Designing an antibody Fv against a DUF3081 protein

The target was a DUF3081 domain-containing protein from Alteromonadales, possibly a single domain of it. Its site combined a helix face, neighboring strands, and loops bearing acidic and aromatic side chains.

Target sequence: MKNEIDIHRALKVFNKVTQYGEKRALEDGHHGHDYWLCGISAQTDHDGYTITLADAQVSLTVFFHNKYQFDYPTNDALDNFLRRFSDVENYQAA

Starting Fv: VH: EVQLVESGAEVKKPGSSVKVSCKASGDTFRFYIISWVRQAPGQGLEWMGGILLIRGTTNYAQKFQGRVTITADESTSTAYMELSSLRSEDTAVYYCARVPTLGKYLLDDDSSAVVWGQGTTVTVSS VL: QSALTQPASVSGSLGQSVTISCTGSSSFIEESIYFSWYQQHPGKAPNLMIYDSNRASGVSNRFSGSKSGNTASLTISGLQAEDEADYYCSSAARGLRLVFGGGTKLTVL

A model of the two together, with the target as the first chain:
């Protein structure tokens, strides 16, 4: 299906996941962490100029100046990721 | 409107330390890089170091490595810069600056711009 | 040698246009995220004019910024006496850095 995405939408999802999500320790260096909400993980690189939104199969990497890259194995995996994206957008904090 | 308010002017003796604070109003602190920049009289702007709270990372300019410590407290939206072993050439105005990361860049307001504190004058004299 | 190079001075006549250049070294280009421009009058704090391609809030449309390769440019049209100031280019860069050029003194003739 579509691998086009509105960067503004992606940044809003990133902000929601990092604001309301569960902070989790990462295994990749003993010092990293991500945030998790509605099946989407969110993290930033060392200096905050690259972000990653991911589920088990799909990653969306967002770079400065409106650039992004999807990595996904199948269109069904991408569709599932985009549904989880919408779940984050609809999330309401108690 | 975000504002950065720095602590007041300091007069220090050589060999002592100074700790300058920088309090941000009205916004989430953890999504920004807080940078410290100084300007000696008649000189240009000089980056000293920065902190990114969401990752817990810091970095310092090589010139200040070992003398500068930058910390932040998200609960009070306050960053701190401590410079030790002061010398007369450390006499300068010390600025904090809030630099947006990607998560805040391209939002449709002033959150996308670098915001500066008013500056803290530090005078090092015998 | 600074990672960002600006001319030490530029001059222009009232009503004309002037452009101030800022060039990143080749080793710096890969680490630069975006360029900014600051104006500083004597005895005053630096004032943000341009960040990336955007004018900061309240900045006159006589000020514009552009970038080509590793060179950022600040253009000031319709020069006025109050434009006489020091101008600093800056780059947000990898590793949390905020790098500055050496500054350019603009003289309005």
């Amino acid at each position: 299906m579509k691998n086009e995405i509105d960067i503004h939408r992606a940044l809003k999802v990133f902000n929601k996941v990092t604001q309301y999500g569960e902070k989790r320790a990462l295994e990749d260096g003993h010092h990293g962490h991500d945030y998790w909400l509605c099946g989407i993980s969110a993290q930033t690189d060392h200096d905050g100029y690259t972000i990653t939104l991911a589920d088990a199969q799909v990653s969306l990497t967002v770079f400065f100046h409106n650039k992004y890259q999807f990595d996904y194995p199948t269109n069904d995996a991408l569709d599932n990721f985009l549904r989880r994206f919408s779940d984050v957008e609809n999330y309401q904090a108690a | 409107e975000v504002q950065l308010v720095e602590s007041g002017a300091e007069v220090k003796k050589p060999g002592s330390s100074v700790k300058v604070s920088c309090k941000a109003s009205g916004d989430t602190f953890r999504f920004y890089i807080i940078s410290w920049v100084r300007q000696a009289p008649g000189q240009g702007l000089e980056w000293m170091g920065g902190i990114l709270l969401i990752r817990g990372t810091t970095n310092y300019a090589q010139k200040f490595q070992g003398r500068v410590t930058i910390t932040a407290d998200e609960s009070t939206s306050t960053a701190y810069m401590e410079l030790s072993s002061l010398r007369s050439e450390d006499t300068a105005v010390y600025y904090c600056a809030r630099v947006p990361t990607l998560g805040k860049y391209l939002l449709d307001d002033d959150s996308s711009a670098v915001v500066w504190g008013q500056g803290t004058t530090v005078t090092v004299s015998s | 040698q600074s990672a960002l190079t600006q001319p030490a001075s530029v001059s222009g006549s009232l009503g004309q246009s002037v452009t101030i250049s800022c060039t990143g070294s080749s080793s710096f280009i890969e680490e630069s995220i975006y360029f900014s421009w600051y104006q500083q009058h004597p005895g005053k704090a630096p004032n943000l004019m341009i960040y990336d391609s955007n004018r900061a809030s309240g900045v006159s449309n006589r000020f514009s910024g552009s970038k080509s390769g590793n060179t950022a440019s600040l253009t000031i049209s319709g020069l006025q006496a109050e434009d006489e100031a020091d101008y600093y280019c800056s780059s947000a860069a990898r590793g949390l850095r905020l790098v500055f050029g050496g500054g350019t003194k603009l003289t309005v003739l």

All structures and outcomes here were computed, not measured, so read every effect on binding as a prediction. Numbering is sequential along each chain. Binder residues carry VH or VL, and unprefixed residues belong to the target.

Initially, CDR-H3 reached from the helix at His8, Leu11 and Asn15 across to Tyr49 and Phe64, while CDR-H2 and CDR-L3 met the Asp45–Asp47 loop. Each variant was made from, and compared with, the incumbent, the best design so far.

1. VH I33V/VL R94V was computed to be unfavorable. In CDR-L3, VL Arg94 had formed salt bridges with Asp45 and Asp47, and in CDR-H1, VH Ile33 had rested against Tyr49. Both valines only grazed the target. Lost charge pairing was a plausible cost, although the mutations were not separated.

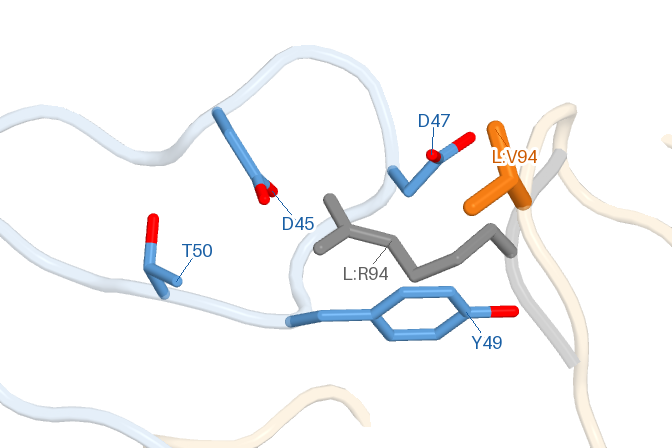
VL R94V near Asp45, Asp47 and Tyr49, with the old side chain gray, the new one orange and target residues blue. In every panel, a dashed line is a polar contact in that particular model; a bond that most other predictions lack is treated as absent in the text.

2. VH T101I/L102V, in CDR-H3, came out about neutral, and the incumbent stayed. VH Ile101 met Gly48 as threonine had. VH Val102 kept the main-chain hydrogen bond with Gly48 and the packing from Tyr49 to Ile51, but no longer reached Val62, Phe63 or Phe64. Shortening seemed tolerable in this pairing.

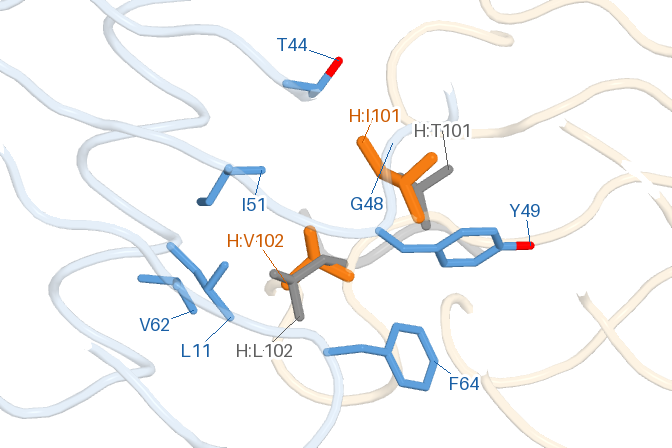
VH T101I/L102V with target Gly48, Tyr49, Ile51, Val62 and Phe64.

3. For VH G103L/VL A93L, the computed effect was unfavorable. The backbone of VH Gly103 in CDR-H3 had hydrogen-bonded to Asn15, and VL Ala93 in CDR-L3 had brushed Tyr49. Neither leucine found a steady contact, suggesting that at least one position lacked room for it.

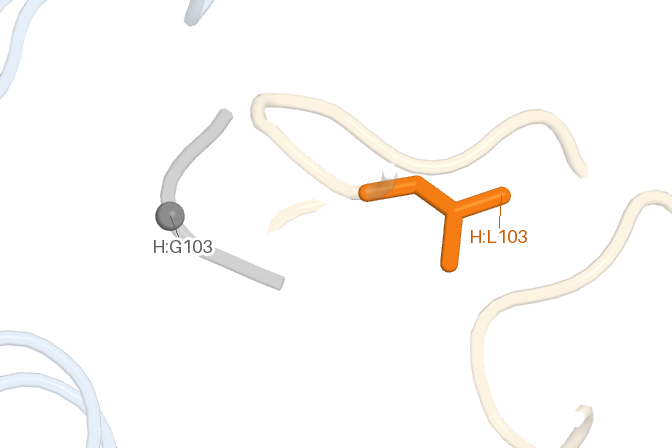
VH G103L, with the old binder laid onto the new pose and no target residue near enough to draw.

4. VH F31I/VL L96W was also computed to be unfavorable. In CDR-H1, VH Phe31 had leaned on Thr18, whereas isoleucine scarcely reached the helix. In CDR-L3, tryptophan lay against Asp47 as leucine had, so its bulk brought no new partner. VH Ile33 also lost Tyr49.

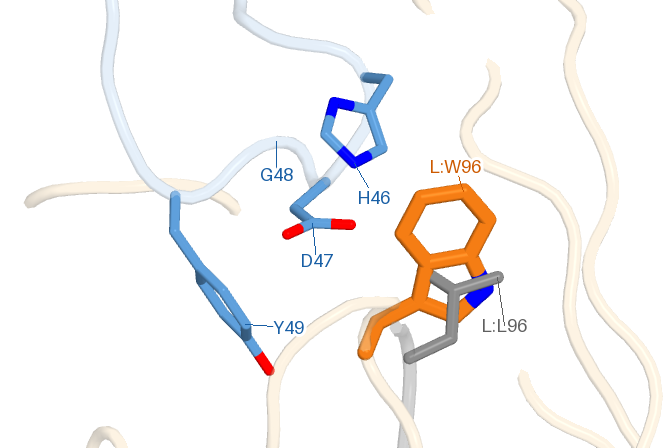
VL L96W beside the target loop from His46 to Tyr49.

5. The CDR-H3 pair VH G103A/L106G was computed to be favorable and became the incumbent. VH Ala103 kept the backbone bond to Asn15 and added packing against Phe14. VH Gly106 kept its bond to His8, while VH Leu107 took over the Leu11 contact. A methyl against an aromatic ring and a more flexible loop could each have helped.

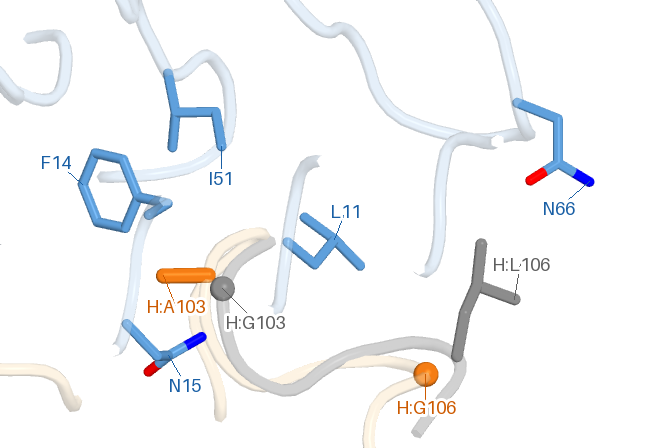
VH G103A/L106G with target Leu11, Phe14 and Asn15.

6. On its own, VL L96M gave a favorable prediction and was carried forward. Methionine, like leucine, lay against Asp47. Farther away, VH Phe31 gained Gln19 and VH Arg55 gained bonds to the backbone of His31 and His33, while VH Leu107 lost Leu11. A flexible, unbranched chain may have let the Fv settle better, but the local contacts did not explain the gain.

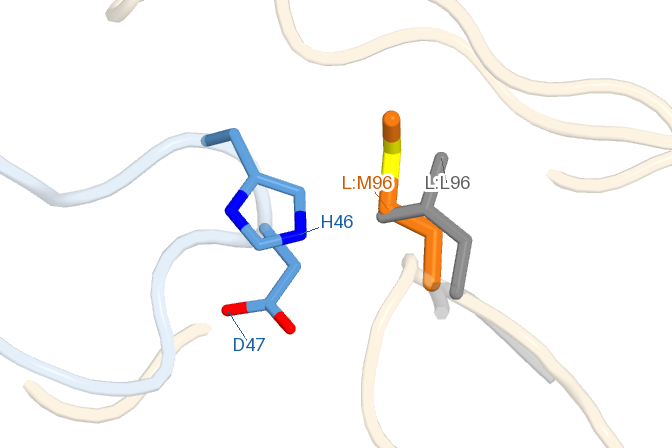
VL L96M next to target His46 and Asp47.

7. VH L102W/VL D52S was computed to be unfavorable. Tryptophan kept the Gly48 bond and added one to the Phe63 backbone, but gave up leucine's packing with Thr50, Ile51 and Val62. VH Tyr105 and VL Tyr34 both lost Phe64. In CDR-L2, serine dropped a faint contact with His65.

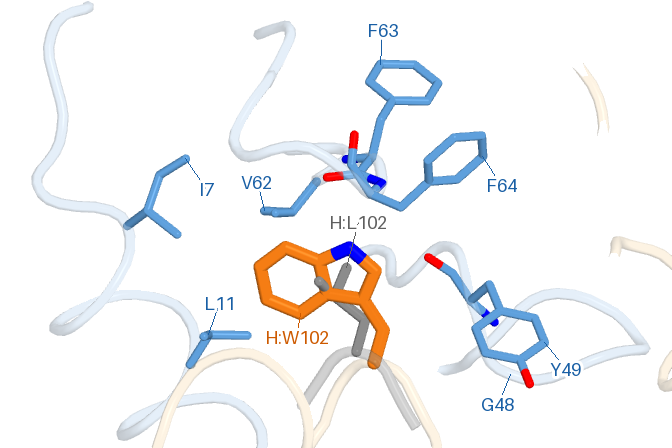
VH L102W among target Gly48, Tyr49, Val62, Phe63 and Phe64.

8. VL D52S alone left the prediction essentially unchanged and was not kept. Only the glancing His65 contact disappeared. That pointed to the tryptophan as the liability in the previous variant, probably because it was too large to sit where leucine did.

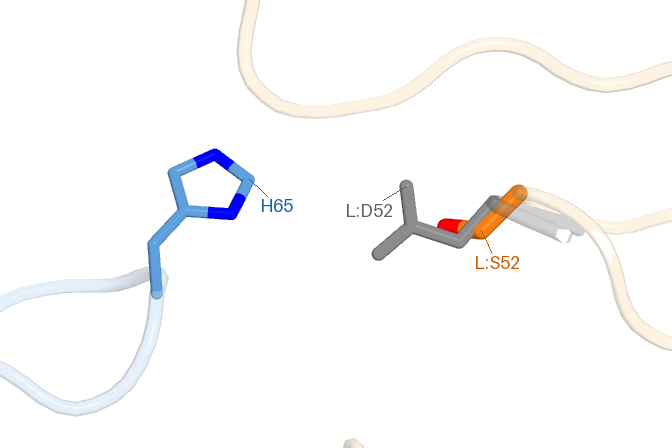
VL D52S near target His65.

9. VH R30V/VL R94N was computed to be strongly unfavorable. In CDR-H1, VH Arg30 had hydrogen-bonded to Tyr35 and the Thr18 backbone, which a valine side chain cannot do. Neutral VL Asn94 forfeited the salt bridges to Asp45 and Asp47. A new bridge from VH Glu74 to Lys23 evidently did not compensate.

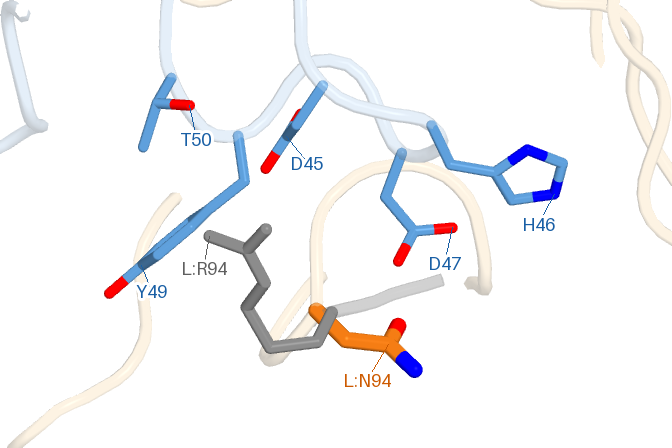
VL R94N with target Asp45, His46, Asp47 and Tyr49.

10. With VH F31N/R55Y the computed change was favorable, giving a new incumbent. VH Asn31 exchanged packing against Thr18 and Gln19 for hydrogen bonds to Asn15 and Thr18, a reasonable match for this polar stretch of helix. In CDR-H2, VH Tyr55 kept arginine's bond to the Thr44 backbone and lay against His31, His33 and Thr44, giving up the other hydrogen bonds. Either mutation could have supplied the gain.

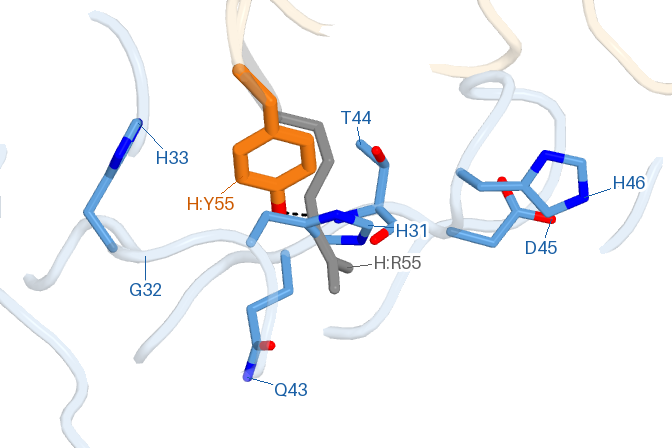
VH R55Y with target His31, His33, Gln43 and Thr44.

11. VH I33R/VL M96Y proved unfavorable in the computation. VH Arg33 replaced packing against Tyr49 with a hydrogen bond, and VL Tyr96 stayed against Asp47 while adding bonds to it and to the His46 backbone. The extra bonds may not have repaid the cost of stripping water from these polar groups.

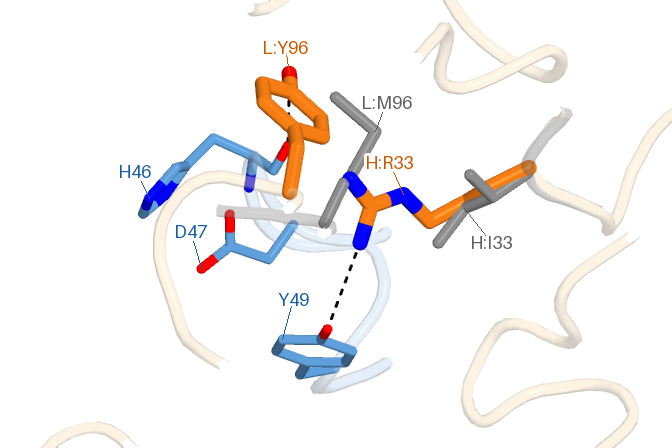
VH I33R/VL M96Y around target His46, Asp47 and Tyr49.

12. The prediction for VH Y55H/Y105M was unfavorable. VH His55 lay against Thr44, Asp45 and His46, without tyrosine's hold on His31 and His33 or its bond to Thr44. In CDR-H3, VH Met105 still touched Phe64, though perhaps less effectively than an aromatic ring had.

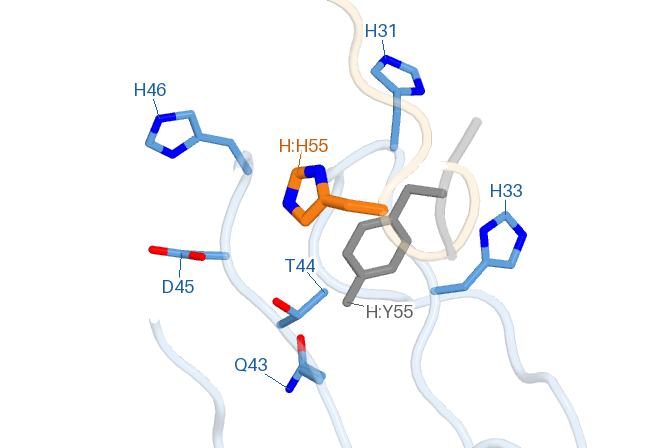
VH Y55H with target His31, His33, Thr44, Asp45 and His46.

13. VH G106N/VL G95T was computed to be unfavorable. VH Asn106 made a backbone bond to His8, which glycine by then only skimmed. In CDR-L3, VL Thr95 kept the backbone bond to Asp47 and added contact with His46. The contacts did not explain the result; one of these loops may have preferred glycine's freedom.

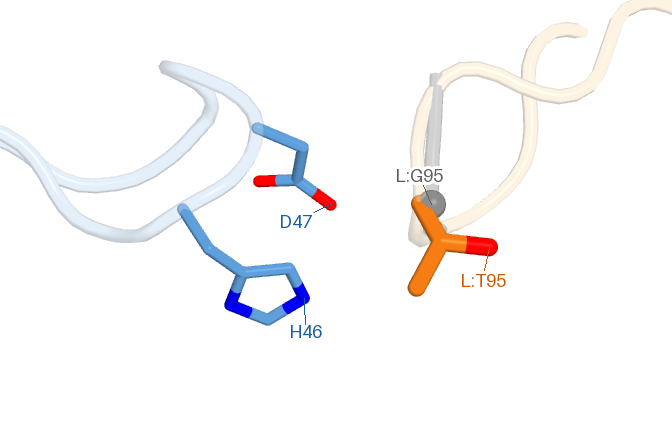
VL G95T beside target His46 and Asp47.

14. Restoring two starting residues with VH N31F/G106L was computed to be markedly unfavorable. VH Phe31 rested on Gln19 in place of the bonds to Asn15 and Thr18, and neighboring VH Arg30 lost its packing. VH Leu106 regained His8 and Leu11. At least one of the earlier mutations therefore seemed important, though this pair could not show which.

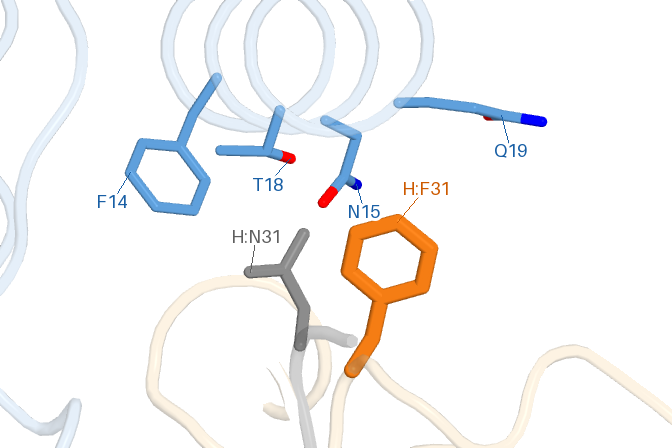
VH N31F along target Phe14, Asn15, Thr18 and Gln19.

15. VL I33L, in CDR-L1, was computed to be roughly neutral and was not adopted. Leucine covered Tyr49 and Phe64 as isoleucine had, and an added backbone bond to His65 brought no clear benefit. Either aliphatic shape appeared to suit these rings.

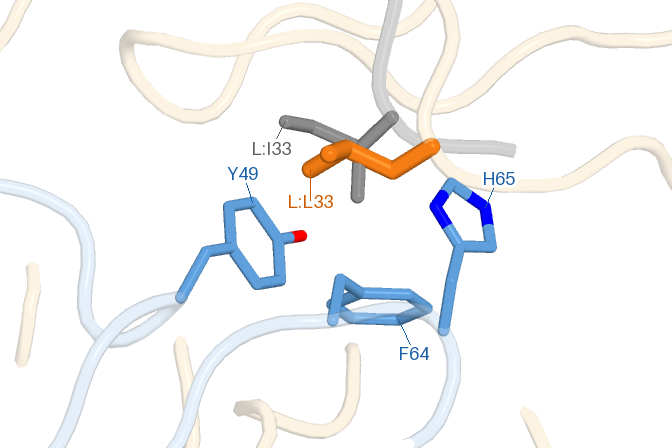
VL I33L with target Tyr49, Phe64 and His65.

16. The single mutation VH Y105D had a strongly unfavorable computed effect. Tyrosine had lain against Phe64, whereas aspartate made only a backbone bond to His8. Bonds from VH Asn31 to Thr18 and VH Ile54 to His33 also went. A small charged group was presumably a poor replacement beside a hydrophobic ring.

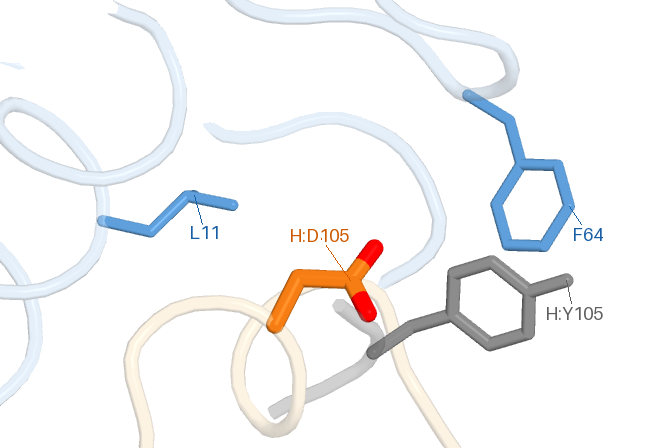
VH Y105D near target Leu11 and Phe64.

17. VH P100S/A103S, in CDR-H3, was computed to be unfavorable. VH Ser100 brushed Tyr49 just as proline had, but VH Ser103 lost Phe14 and Asn15. Between them, VH Leu102 lost its Gly48 bond and Tyr49 packing. Removing proline's constraint or adding a hydroxyl near Phe14 may have shifted the loop.

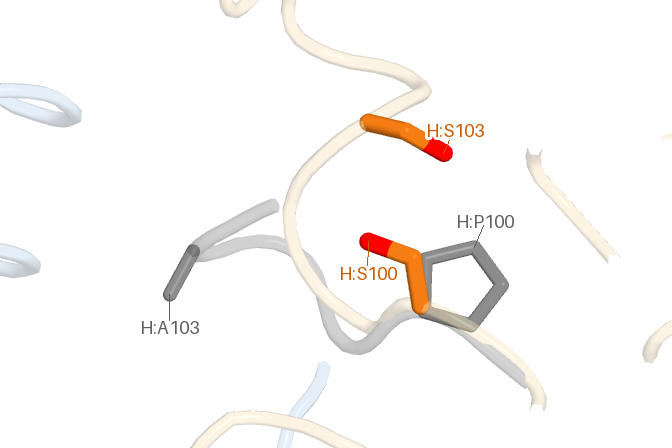
VH P100S/A103S, with the old binder laid onto the new pose and no target residue near enough to draw.

18. For VH L102P/A103G, the prediction was unfavorable. Proline, which has no amide hydrogen, lost the main-chain bond with Gly48, along with the Ile51 and Val62 contacts. Glycine kept the Asn15 bond but gave up Phe14. Both losses could have contributed.

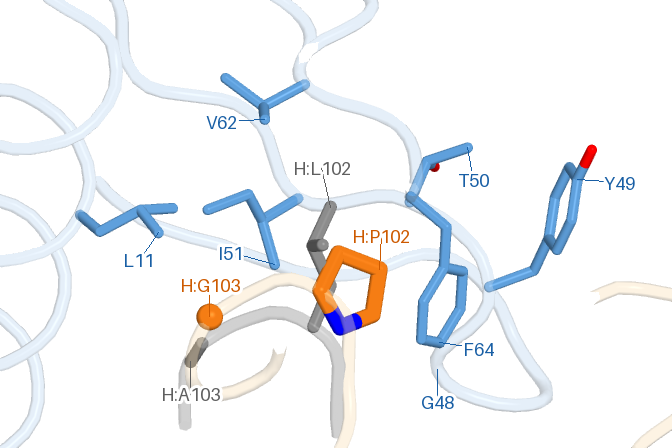
VH L102P/A103G with target Gly48, Tyr49, Ile51, Val62 and Phe64.

The best design overall was variant 10, carrying VH F31N/R55Y/G103A/L106G and VL L96M. It was computed to be far more favorable than the start, and its interface was predicted with confidence.

Final Fv: VH: EVQLVESGAEVKKPGSSVKVSCKASGDTFRNYIISWVRQAPGQGLEWMGGILLIYGTTNYAQKFQGRVTITADESTSTAYMELSSLRSEDTAVYYCARVPTLAKYGLDDDSSAVVWGQGTTVTVSS VL: QSALTQPASVSGSLGQSVTISCTGSSSFIEESIYFSWYQQHPGKAPNLMIYDSNRASGVSNRFSGSKSGNTASLTISGLQAEDEADYYCSSAARGMRLVFGGGTKLTVL

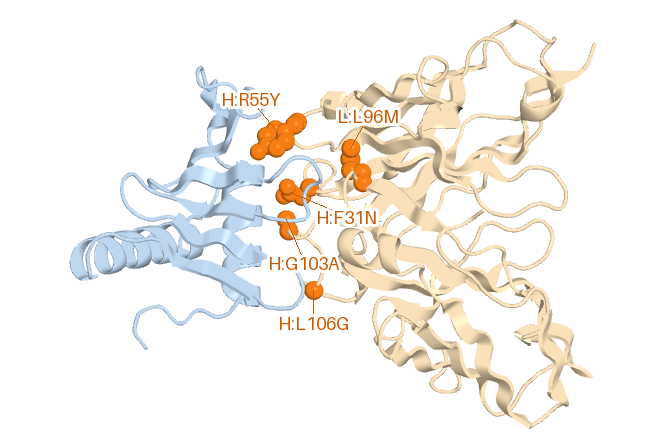
The final complex, with the target pale blue, the binder pale orange and side chains that differ from the start as orange spheres.

Taken together, the predictions favored a hydrophobic center around Tyr49 and Phe64. This meant a medium-sized aliphatic residue at VH 102, with its backbone bonded to Gly48, tyrosine at VH 105, and isoleucine or leucine at VL 33. Toward the helix they favored small residues, VH Ala103 and VH Gly106, and hydrogen bonding from VH Arg30 and VH Asn31. Around the acidic loop they favored aromatic VH Tyr55, flexible VL Met96 and positive VL Arg94, although that arginine's salt bridges were not among the final model's contacts.

The predictions argued most clearly against aspartate at VH 105 and tryptophan at VH 102. They also disfavored variants with proline at VH 102, leucine or serine at VH 103, a large aromatic at VL 96, or a neutral residue at VL 94. Most of these preferences came from paired mutations and remain inferences, but overall the models favored side chains that fitted the surface and preserved backbone bonding over those that merely added bulk or polar contacts.